The target is molybdopterin-guanine dinucleotide biosynthesis protein B from Acidobacteriota.

Target sequence: MRIIVGGLGRKTGKTTLVCRIIALSRDRQWTAVKISHHQPPGGAPYSLQADDAAGDTRRFREAGAHRTFWLQGDLASALPDLKALLADTPNWIVESGAALRHLEHDFALLAVDPAHIEDEKVLGLLDRGEVDG

Starting antibody Fv, numbered sequentially along each chain: VH: QVQLQESGAEVMKPGASVKISCKATGYEFLDYDMEWVKQRPGHGLEWIGEILLLFDVSYYNEKFKGKATFTADTSSNTAYMQLSSLTSEDSAVYYCARSGEGMDYWGQGTTLTVSS VL: DIELTQSPATLSVTPGDSVSLSCRASQSIGNDLHWYQQKSHESPRLLIKYATQSESGIPSRFSGSGSGTDFTLSINSVETEDFGMYFCQQDQSRPDTFGGGTKLEIK

In silico complex, binder last:
Amino acid sequence: MRIIVGGLGRKTGKTTLVCRIIALSRDRQWTAVKISHHQPPGGAPYSLQADDAAGDTRRFREAGAHRTFWLQGDLASALPDLKALLADTPNWIVESGAALRHLEHDFALLAVDPAHIEDEKVLGLLDRGEVDG
Amino acid sequence: QVQLQESGAEVMKPGASVKISCKATGYEFLDYDMEWVKQRPGHGLEWIGEILLLFDVSYYNEKFKGKATFTADTSSNTAYMQLSSLTSEDSAVYYCARSGEGMDYWGQGTTLTVSS
Amino acid sequence: DIELTQSPATLSVTPGDSVSLSCRASQSIGNDLHWYQQKSHESPRLLIKYATQSESGIPSRFSGSGSGTDFTLSINSVETEDFGMYFCQQDQSRPDTFGGGTKLEIK
């Protein structure tokens, strides 16, 4: 099961939605990845590391994720390493709207403010199978 | 490597409209949001709003609703801000900035002068 | 809107001094506070993100501390290239807001 969860802006409940999916499907061994635009120390274009101490990745583990990762920096630069990580796992969930353009997935969810549910662009994403709710 | 190149300085008359461009290079344009910021002497920095480029959704500071409109051309990796019904209060330097964690890359600024 | 109050408005110092710049939020913003430097005739430059995290390429003499409502940017042993304006900014809640700035100038 390969899931992407994005959000329409900040504080739309992406992390809560990821945690809920993991908790409702505890019979699966989830690998959960949060992607942030943090630049890693030392000027590297990205870092991808196992992390259970950061706020959102800690919440993923508390919800029942088997492994948690934090990708910091440029997603496009990190894609080979991210894809290699995800190819090794049967069940993964990625918190990132940007990942929609870059990763093959089974389901895509978009956390939205109810005031934007009727946006033609969001509805177009749902119609193309890029966003399932 | 990451660069945001804004259009050149503008001198406009009151009541006109102006469109400022911000061309992005060195990164995946749709992977990041774009911020717009106004700077006037004595008024500091003001957030005008942001455009979520992947979804083409914009959020405006209430102070700038009806004043500013954001658009983008994904084929040219260029974001735009249009300012309408210009007044002397619109005279400022305008920045685009990439939204990473914080505004991590900024354009060079576009100086707008509205002569009354 | 969340107001950010920076103090002092101006700091006059000699190179080698250590200084602290204050930013106070009108309500809790967690760690969603960022610090920028702006030198004369330049665009702002991100120094510190999420209150405490240095941006890549920023000298180690810059550090940030605080959370909630009270935040501090510290410059340990000011250098001549550090003179200019410093702004704090929050993105916890829309609209994003900036502090009024602190001017760091040579004594």
């Amino acid at each position: 099961m390969r899931i992407i969860v994005g959000g329409l802006g900040r504080k739309t409940g992406k992390t809560t939605l990821v945690c809920r999916i993991i908790a409702l499907s505890r019979d699966r061994q989830w690998t959960a990845v949060k992607i942030s635009h943090h630049q890693p120390p030392g000027g590297a274009p990205y870092s991808l590391q196992a992390d259970d101490a950061a706020g959102d990745t800690r919440r993923f583990r508390e919800a029942g994720a088997h492994r948690t990762f934090w990708l910091q920096g440029d997603l496009a630069s990190a894609l080979p390493d991210l894809k290699a990580l995800l190819a090794d796992t049967p069940n993964w969930i990625v918190e990132s709207g940007a990942a929609l353009r870059h990763l093959e997935h089974d389901f895509a969810l978009l956390a939205v403010d109810p005031a934007h549910i009727e946006d033609e662009k969001v509805l177009g994403l749902l119609d193309r199978g890029e966003v399932d709710g | 490597q990451v660069q945001l190149q804004e259009s050149g300085a503008e001198v406009m008359k009151p009541g006109a409209s102006v469109k400022i461009s911000c061309k992005a290079t060195g990164y995946e344009f749709l992977d990041y949001d774009m911020e717009w910021v106004k700077q006037r002497p004595g008024h500091g920095l003001e957030w005008i709003g942001e455009i979520l480029l992947l979804f083409d959704v914009s959020y405006y500071n209430e102070k700038f609703k009806g004043k500013a409109t954001f658009t983008a051309d994904t084929s040219s990796n260029t974001a735009y801000m249009q300012l309408s019904s210009l007044t002397s209060e619109d005279s400022a330097v305008y920045y685009c900035a990439r939204s990473g964690e914080g505004m991590d890359y900024w354009g060079q600024g576009t100086t707008l002068t509205v002569s009354s | 809107d969340i107001e950010l109050t920076q103090s002092p408005a101006t700091l006059s110092v000699t190179p080698g001094d250590s200084v602290s710049l204050s930013c106070r939020a009108s309500q809790s913003i967690g760690n969603d506070l960022h610090w920028y430097q702006q030198k004369s005739h330049e665009s702002p430059r991100l120094l510190i993100k999420y209150a405490t995290q240095s941006e890549s390429g920023i000298p180690s003499r810059f550090s940030g501390s605080g959370s909630g409502t009270d935040f501090t940017l510290s410059i340990n042993s000011v250098e001549t290239e550090d003179f200019g304006m410093y702004f704090c900014q929050q993105d916890q809640s829309r609209p994003d807001t900036f502090g009024g700035g602190t001017k760091l100038e040579i004594k």

All structures and binding effects here come from calculation, not experiment.

The first design changes heavy-chain valine 57 to serine in CDR-H2, where the valine rests against the target's Leu8. Predicted binding is far weaker, and the parent sequence stays. The model cannot place this antibody with confidence, perhaps because a small, polar serine makes a poor partner for leucine.

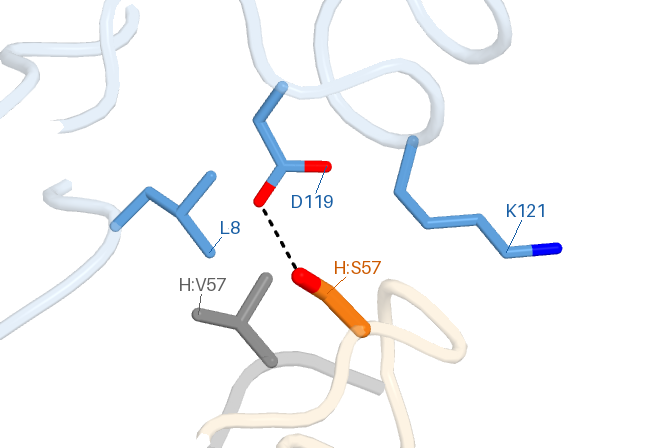
Heavy-chain valine 57 (gray) to serine (orange), with target Leu8, Asp119 and Lys121 in blue. In every panel, a dashed line is a polar contact in that particular model; only those that persist from model to model count as bonds in the text.

Next come two CDR-L2 substitutions, light-chain glutamine 53 to glutamate and glutamate 55 to methionine. The old residues only graze target His38 and Gln39, respectively. The pair is favored by the calculation and becomes the parent sequence. Glu53 hydrogen-bonds to His38, while Met55 still just brushes Gln39, and light-chain Asp91 loses its salt bridge to target Arg10. The new hydrogen bond is a plausible explanation, though neither substitution is tested alone.

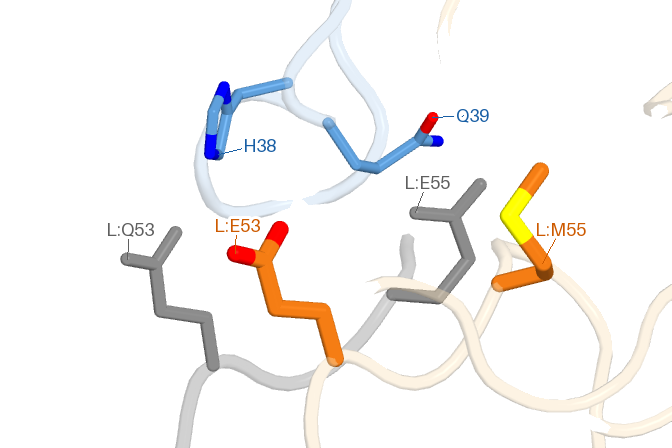
Light-chain glutamine 53 to glutamate and glutamate 55 to methionine, with target His38 and Gln39.

Heavy-chain aspartate 31 to serine, in CDR-H1, is paired with light-chain arginine 94 to lysine, in CDR-L3. Asp31 lies against target Ala98 and His102 and hydrogen-bonds to the histidine; Arg94 sits near the like-charged target Arg10. This design ranks far lower and is dropped. It yields no reliable complex. Serine may be too short to replace aspartate, but either substitution could be responsible.

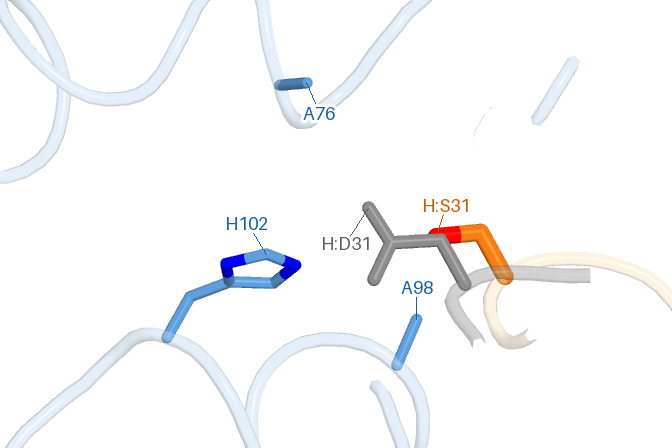
Heavy-chain aspartate 31 to serine, with target Ala76, Ala98 and His102.

Another design changes only heavy-chain aspartate 31 to glutamine, again at the contact with target Ala98 and His102. The substitution is expected to reduce affinity sharply and is not kept. No trustworthy binding mode emerges. Glutamine can hydrogen-bond, but it is longer and neutral, so this site near target Arg101 may need aspartate's size, charge or both.

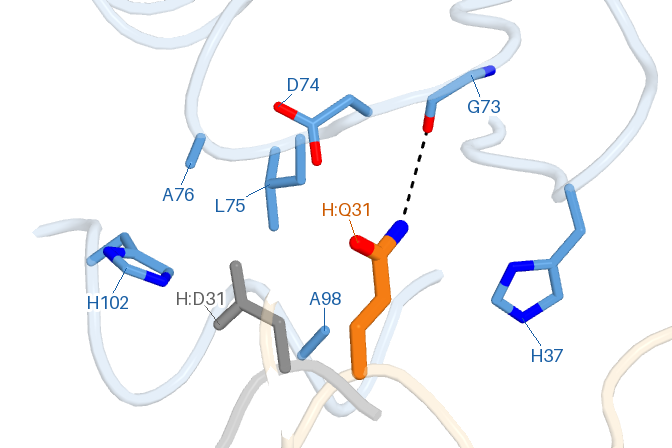
Heavy-chain aspartate 31 to glutamine, with target residues including Asp74, Ala98 and His102.

Heavy-chain aspartate 31 to asparagine comes with heavy-chain tyrosine 59 to threonine. Asp31 holds target His102, while Tyr59, in CDR-H2, hydrogen-bonds to the backbone of target Leu8 and leans on His116. Predicted binding is much weaker, so the parent sequence stands. The docking is again uncertain. Asparagine keeps aspartate's shape, which hints that charge matters, although losing the tyrosine clouds that inference.

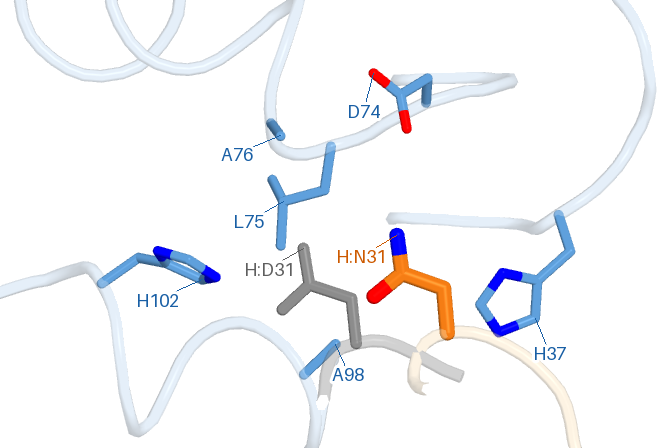
Heavy-chain aspartate 31 to asparagine, with target residues including Asp74, Ala98 and His102.

Heavy-chain glutamate 35 to glutamine alters a CDR-H1 residue that forms a salt bridge with target Arg10. The substitution is predicted to be harmless but no real help, and is not adopted. Gln35 makes no consistent target contact. The bridge may be dispensable because heavy-chain Glu50 and light-chain Asp96 also pair with that arginine.

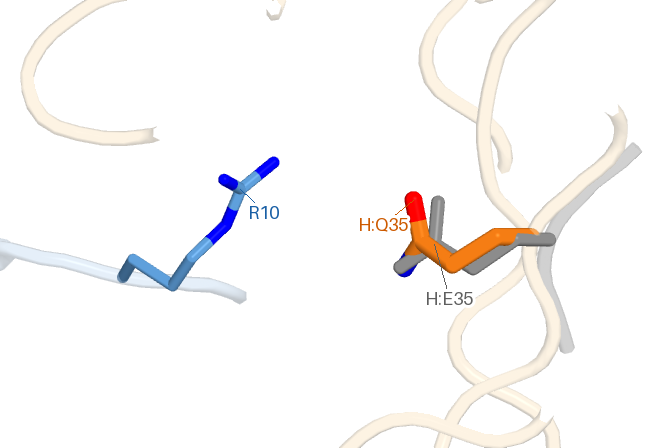
Heavy-chain glutamate 35 to glutamine, with target Arg10.

Heavy-chain leucine 30 to glutamine is now combined with heavy-chain tyrosine 59 to threonine. Leu30, in CDR-H1, lies along target Arg101, and Tyr59 reaches Leu8 and His116. The calculation disfavors the pair, leaving the parent sequence in place. Gln30 keeps the Arg101 contact and adds a hydrogen bond, but Thr59 loses the Leu8 backbone bond and hardly reaches His116. Elsewhere, target Arg10 trades heavy-chain Glu50 for light-chain Asp91 as a partner. The missing tyrosine is a likely cost, though its effect is not isolated.

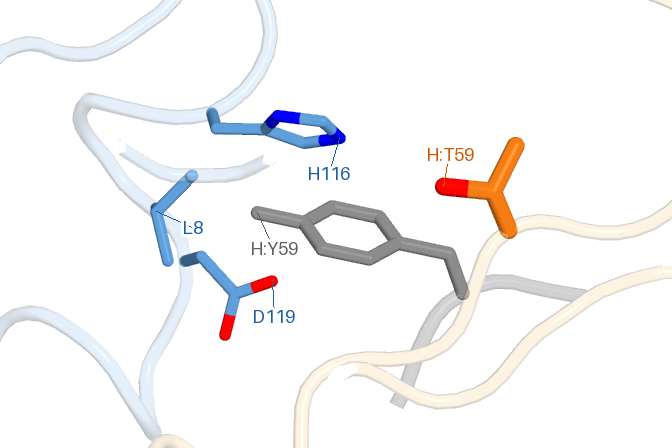
Heavy-chain tyrosine 59 to threonine, with target Leu8, His116 and Asp119.

In CDR-H3, the next substitution is heavy-chain glutamate 101 to glycine. The glutamate presses against target His37 and His38, hydrogen-bonding to their backbone and to the His38 side chain. Predicted binding is far stronger, and this becomes the parent sequence. Gly101 only skims His37, but light-chain Lys49 gains a hydrogen bond and close contact with target Gln39, and light-chain Glu53 settles against His38. Removing a bulky, charged side chain probably lets this target loop nestle against the light chain.

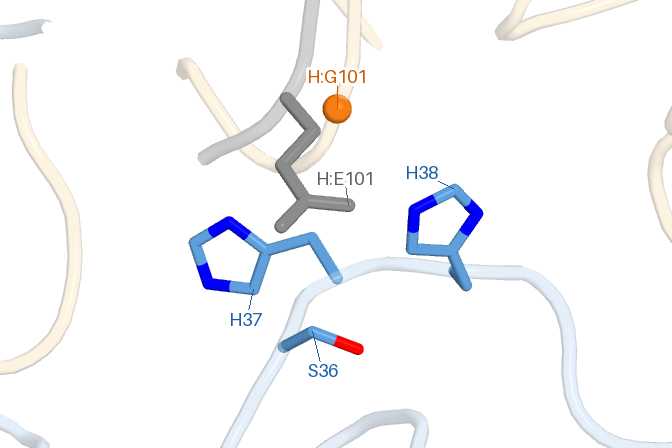
Heavy-chain glutamate 101 to glycine, with target Ser36, His37 and His38.

Light-chain aspartate 32 to glutamate lengthens a CDR-L1 residue that forms a salt bridge with target Lys11. The design ranks about the same, and the parent sequence is retained. Glu32 makes the same bridge, suggesting that the flexible lysine accommodates either acid.

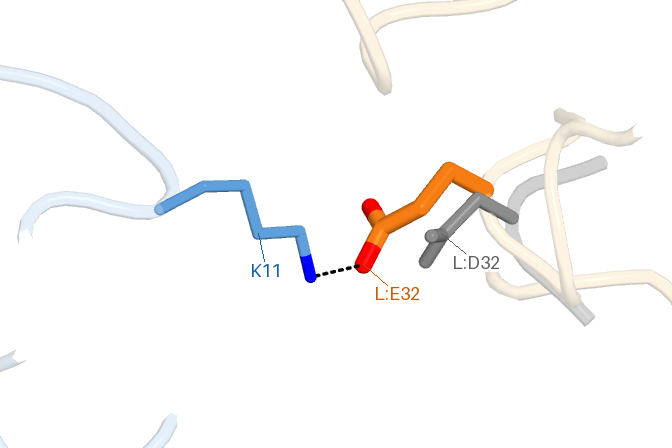
Light-chain aspartate 32 to glutamate, with target Lys11.

The following design makes two light-chain substitutions, serine 56 to proline and arginine 94 to tyrosine. Ser56, in CDR-L2, lightly touches target Gln39 and Gly43, while Arg94 lies against target Arg10, positive beside positive. Together they are expected to enhance affinity, and both are carried forward. Pro56 fits against Gln39, and Tyr94 covers Gly9 and Arg10. Relief of charge repulsion and closer packing could both contribute.

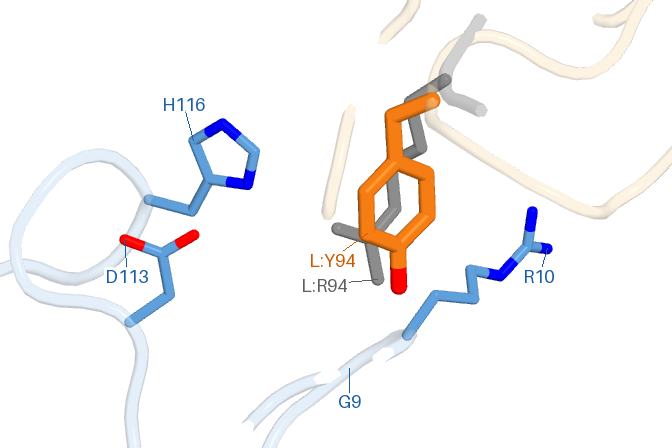
Light-chain arginine 94 to tyrosine, with target Gly9, Arg10, Asp113 and His116.

Heavy-chain leucine 54 to tyrosine, in CDR-H2, accompanies light-chain tyrosine 50 to threonine, in CDR-L2. The old residues contact target Arg101 and His38, respectively. This combination ranks lower and is set aside. Tyr54 reaches Leu100 as well as Arg101, but Thr50 scarcely meets His38. Losing the ring beside that histidine may outweigh the added contact, though the two effects cannot be separated.

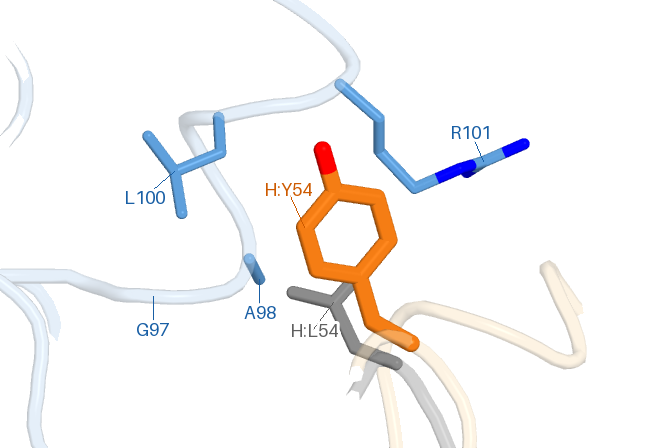
Heavy-chain leucine 54 to tyrosine, with target Gly97, Ala98, Leu100 and Arg101.

Light-chain tyrosine 50 to leucine, on its own, replaces the ring lying against target His38. The substitution is predicted to be harmful, so the tyrosine stays. Leu50 still touches His38, but light-chain Glu53 no longer rests on target Gln39. A flat aromatic side chain seems to suit this histidine better than a branched one.

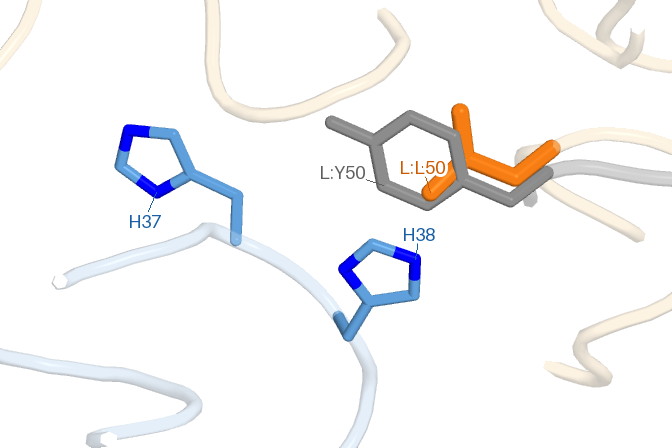
Light-chain tyrosine 50 to leucine, with target His37 and His38.

Heavy-chain leucine 52 to lysine is tried with heavy-chain glycine 101 to valine. Leu52, in CDR-H2, meets target Leu8, and Gly101 is in faint contact with His37. The design is strongly disfavored by the calculation and goes no further. Lys52 touches Leu8 and Gly9, Val101 presses on His37, and light-chain Glu53 loses its packing against target Gln39. Lysine brings positive charge to a hydrophobic spot near target Arg10, while valine refills the space glycine opened; either could be costly.

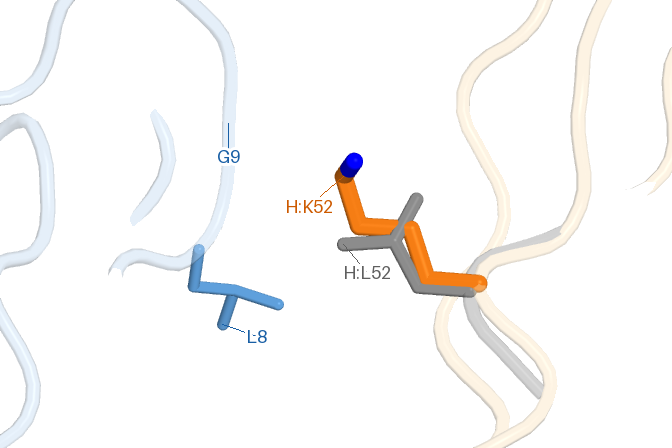
Heavy-chain leucine 52 to lysine, with target Leu8 and Gly9.

Another pair is heavy-chain phenylalanine 55 to glycine and light-chain glutamate 53 to glutamine. Phe55, in CDR-H2, nests among target Leu8, Leu100, Leu110 and Leu125, while Glu53 hydrogen-bonds to His38 and the Gln39 backbone. Predicted binding is far weaker, and the parent sequence is unchanged. Gly55 leaves the leucine cluster largely uncovered, and Gln53 keeps the backbone bond but loses the one to His38. Both losses plausibly matter.

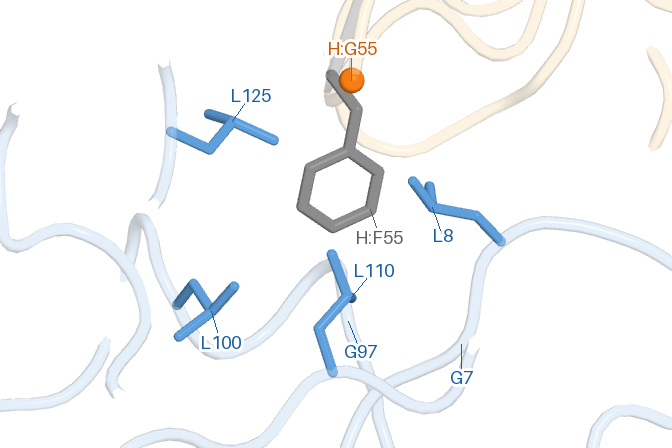
Heavy-chain phenylalanine 55 to glycine, with target residues including Leu8, Leu100, Leu110 and Leu125.

Heavy-chain glycine 100 to alanine joins light-chain glutamate 53 to lysine. Gly100, in CDR-H3, just grazes target His37, and Glu53 grips His38 and Gln39. These substitutions are expected to reduce affinity and are not kept. Ala100 sits more closely against His37, but Lys53 finds no stable target contact. The charge reversal is the likelier cause, although crowding by alanine cannot be excluded.

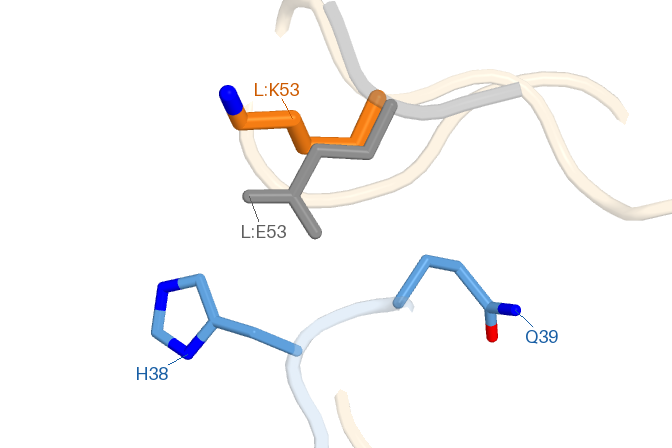
Light-chain glutamate 53 to lysine, with target His38 and Gln39.

Heavy-chain phenylalanine 55 to glycine is then made alone, removing the ring from the target's leucine cluster. It ranks lower, and the parent sequence holds. Gly55 makes only glancing contacts; heavy-chain Leu54 picks up target Gly97, while heavy-chain Val57 loses target Lys121. Lost hydrophobic burial probably explains the decline. The drop is smaller than when light-chain Gln53 was also present, suggesting that Glu53 contributes in its own right.

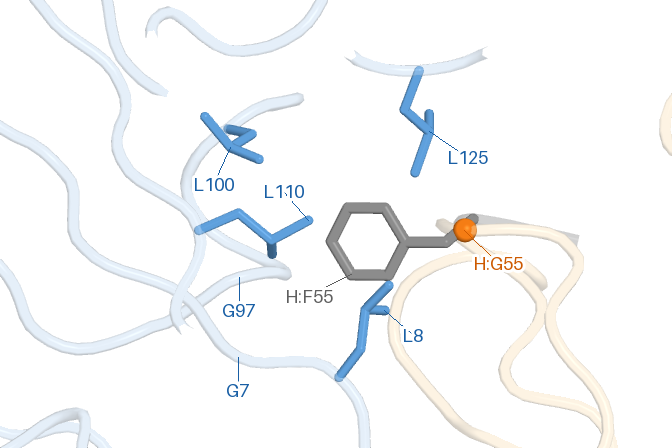
Heavy-chain phenylalanine 55 to glycine as a single substitution, with target residues including Leu8, Leu100, Leu110 and Leu125.

The best design combines heavy-chain Gly101 with light-chain Glu53, Met55, Pro56 and Tyr94. It ranks far higher than the start, and its interface is predicted with confidence.

Final sequence: VH: QVQLQESGAEVMKPGASVKISCKATGYEFLDYDMEWVKQRPGHGLEWIGEILLLFDVSYYNEKFKGKATFTADTSSNTAYMQLSSLTSEDSAVYYCARSGGGMDYWGQGTTLTVSS VL: DIELTQSPATLSVTPGDSVSLSCRASQSIGNDLHWYQQKSHESPRLLIKYATESMPGIPSRFSGSGSGTDFTLSINSVETEDFGMYFCQQDQSYPDTFGGGTKLEIK

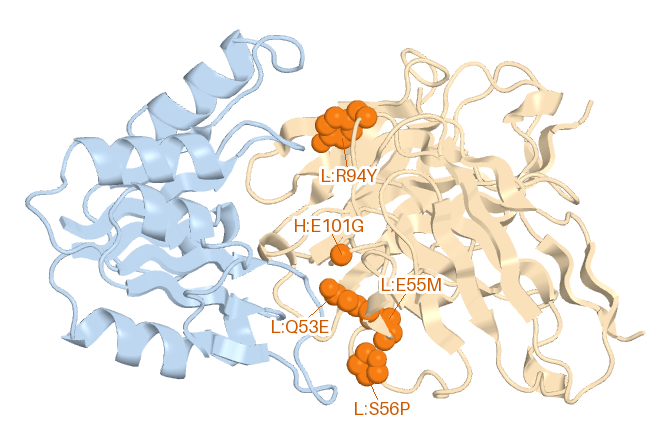
The whole final complex, with the target pale blue, the binder pale orange and side chains that differ from the start as orange spheres.

The predictions favor a binder that covers the target's leucine cluster with hydrophobic side chains: an aromatic at heavy-chain 55, with Leu52, Val57 and Tyr59 nearby. Beside the target helix bearing Arg101 and His102, they favor aspartate at heavy-chain 31, since every design replacing it ranks far lower.

The target's Arg10 and Lys11 are met by acids at heavy-chain 50 and light-chain 96 and 32, the last accepting aspartate or glutamate. Tyrosine at light-chain 94 and proline at 56 are favored as a pair. The target loop from His37 to Gln39 appears to want an aromatic at light-chain 50, glutamate at light-chain 53, and the room left by glycine at heavy-chain 101.

The calculations argue against shrinking the hydrophobic anchors, and more tentatively against positive charge near target Arg10 or at light-chain 53. They also discourage bulk at heavy-chain 101, even when that side chain makes hydrogen bonds of its own.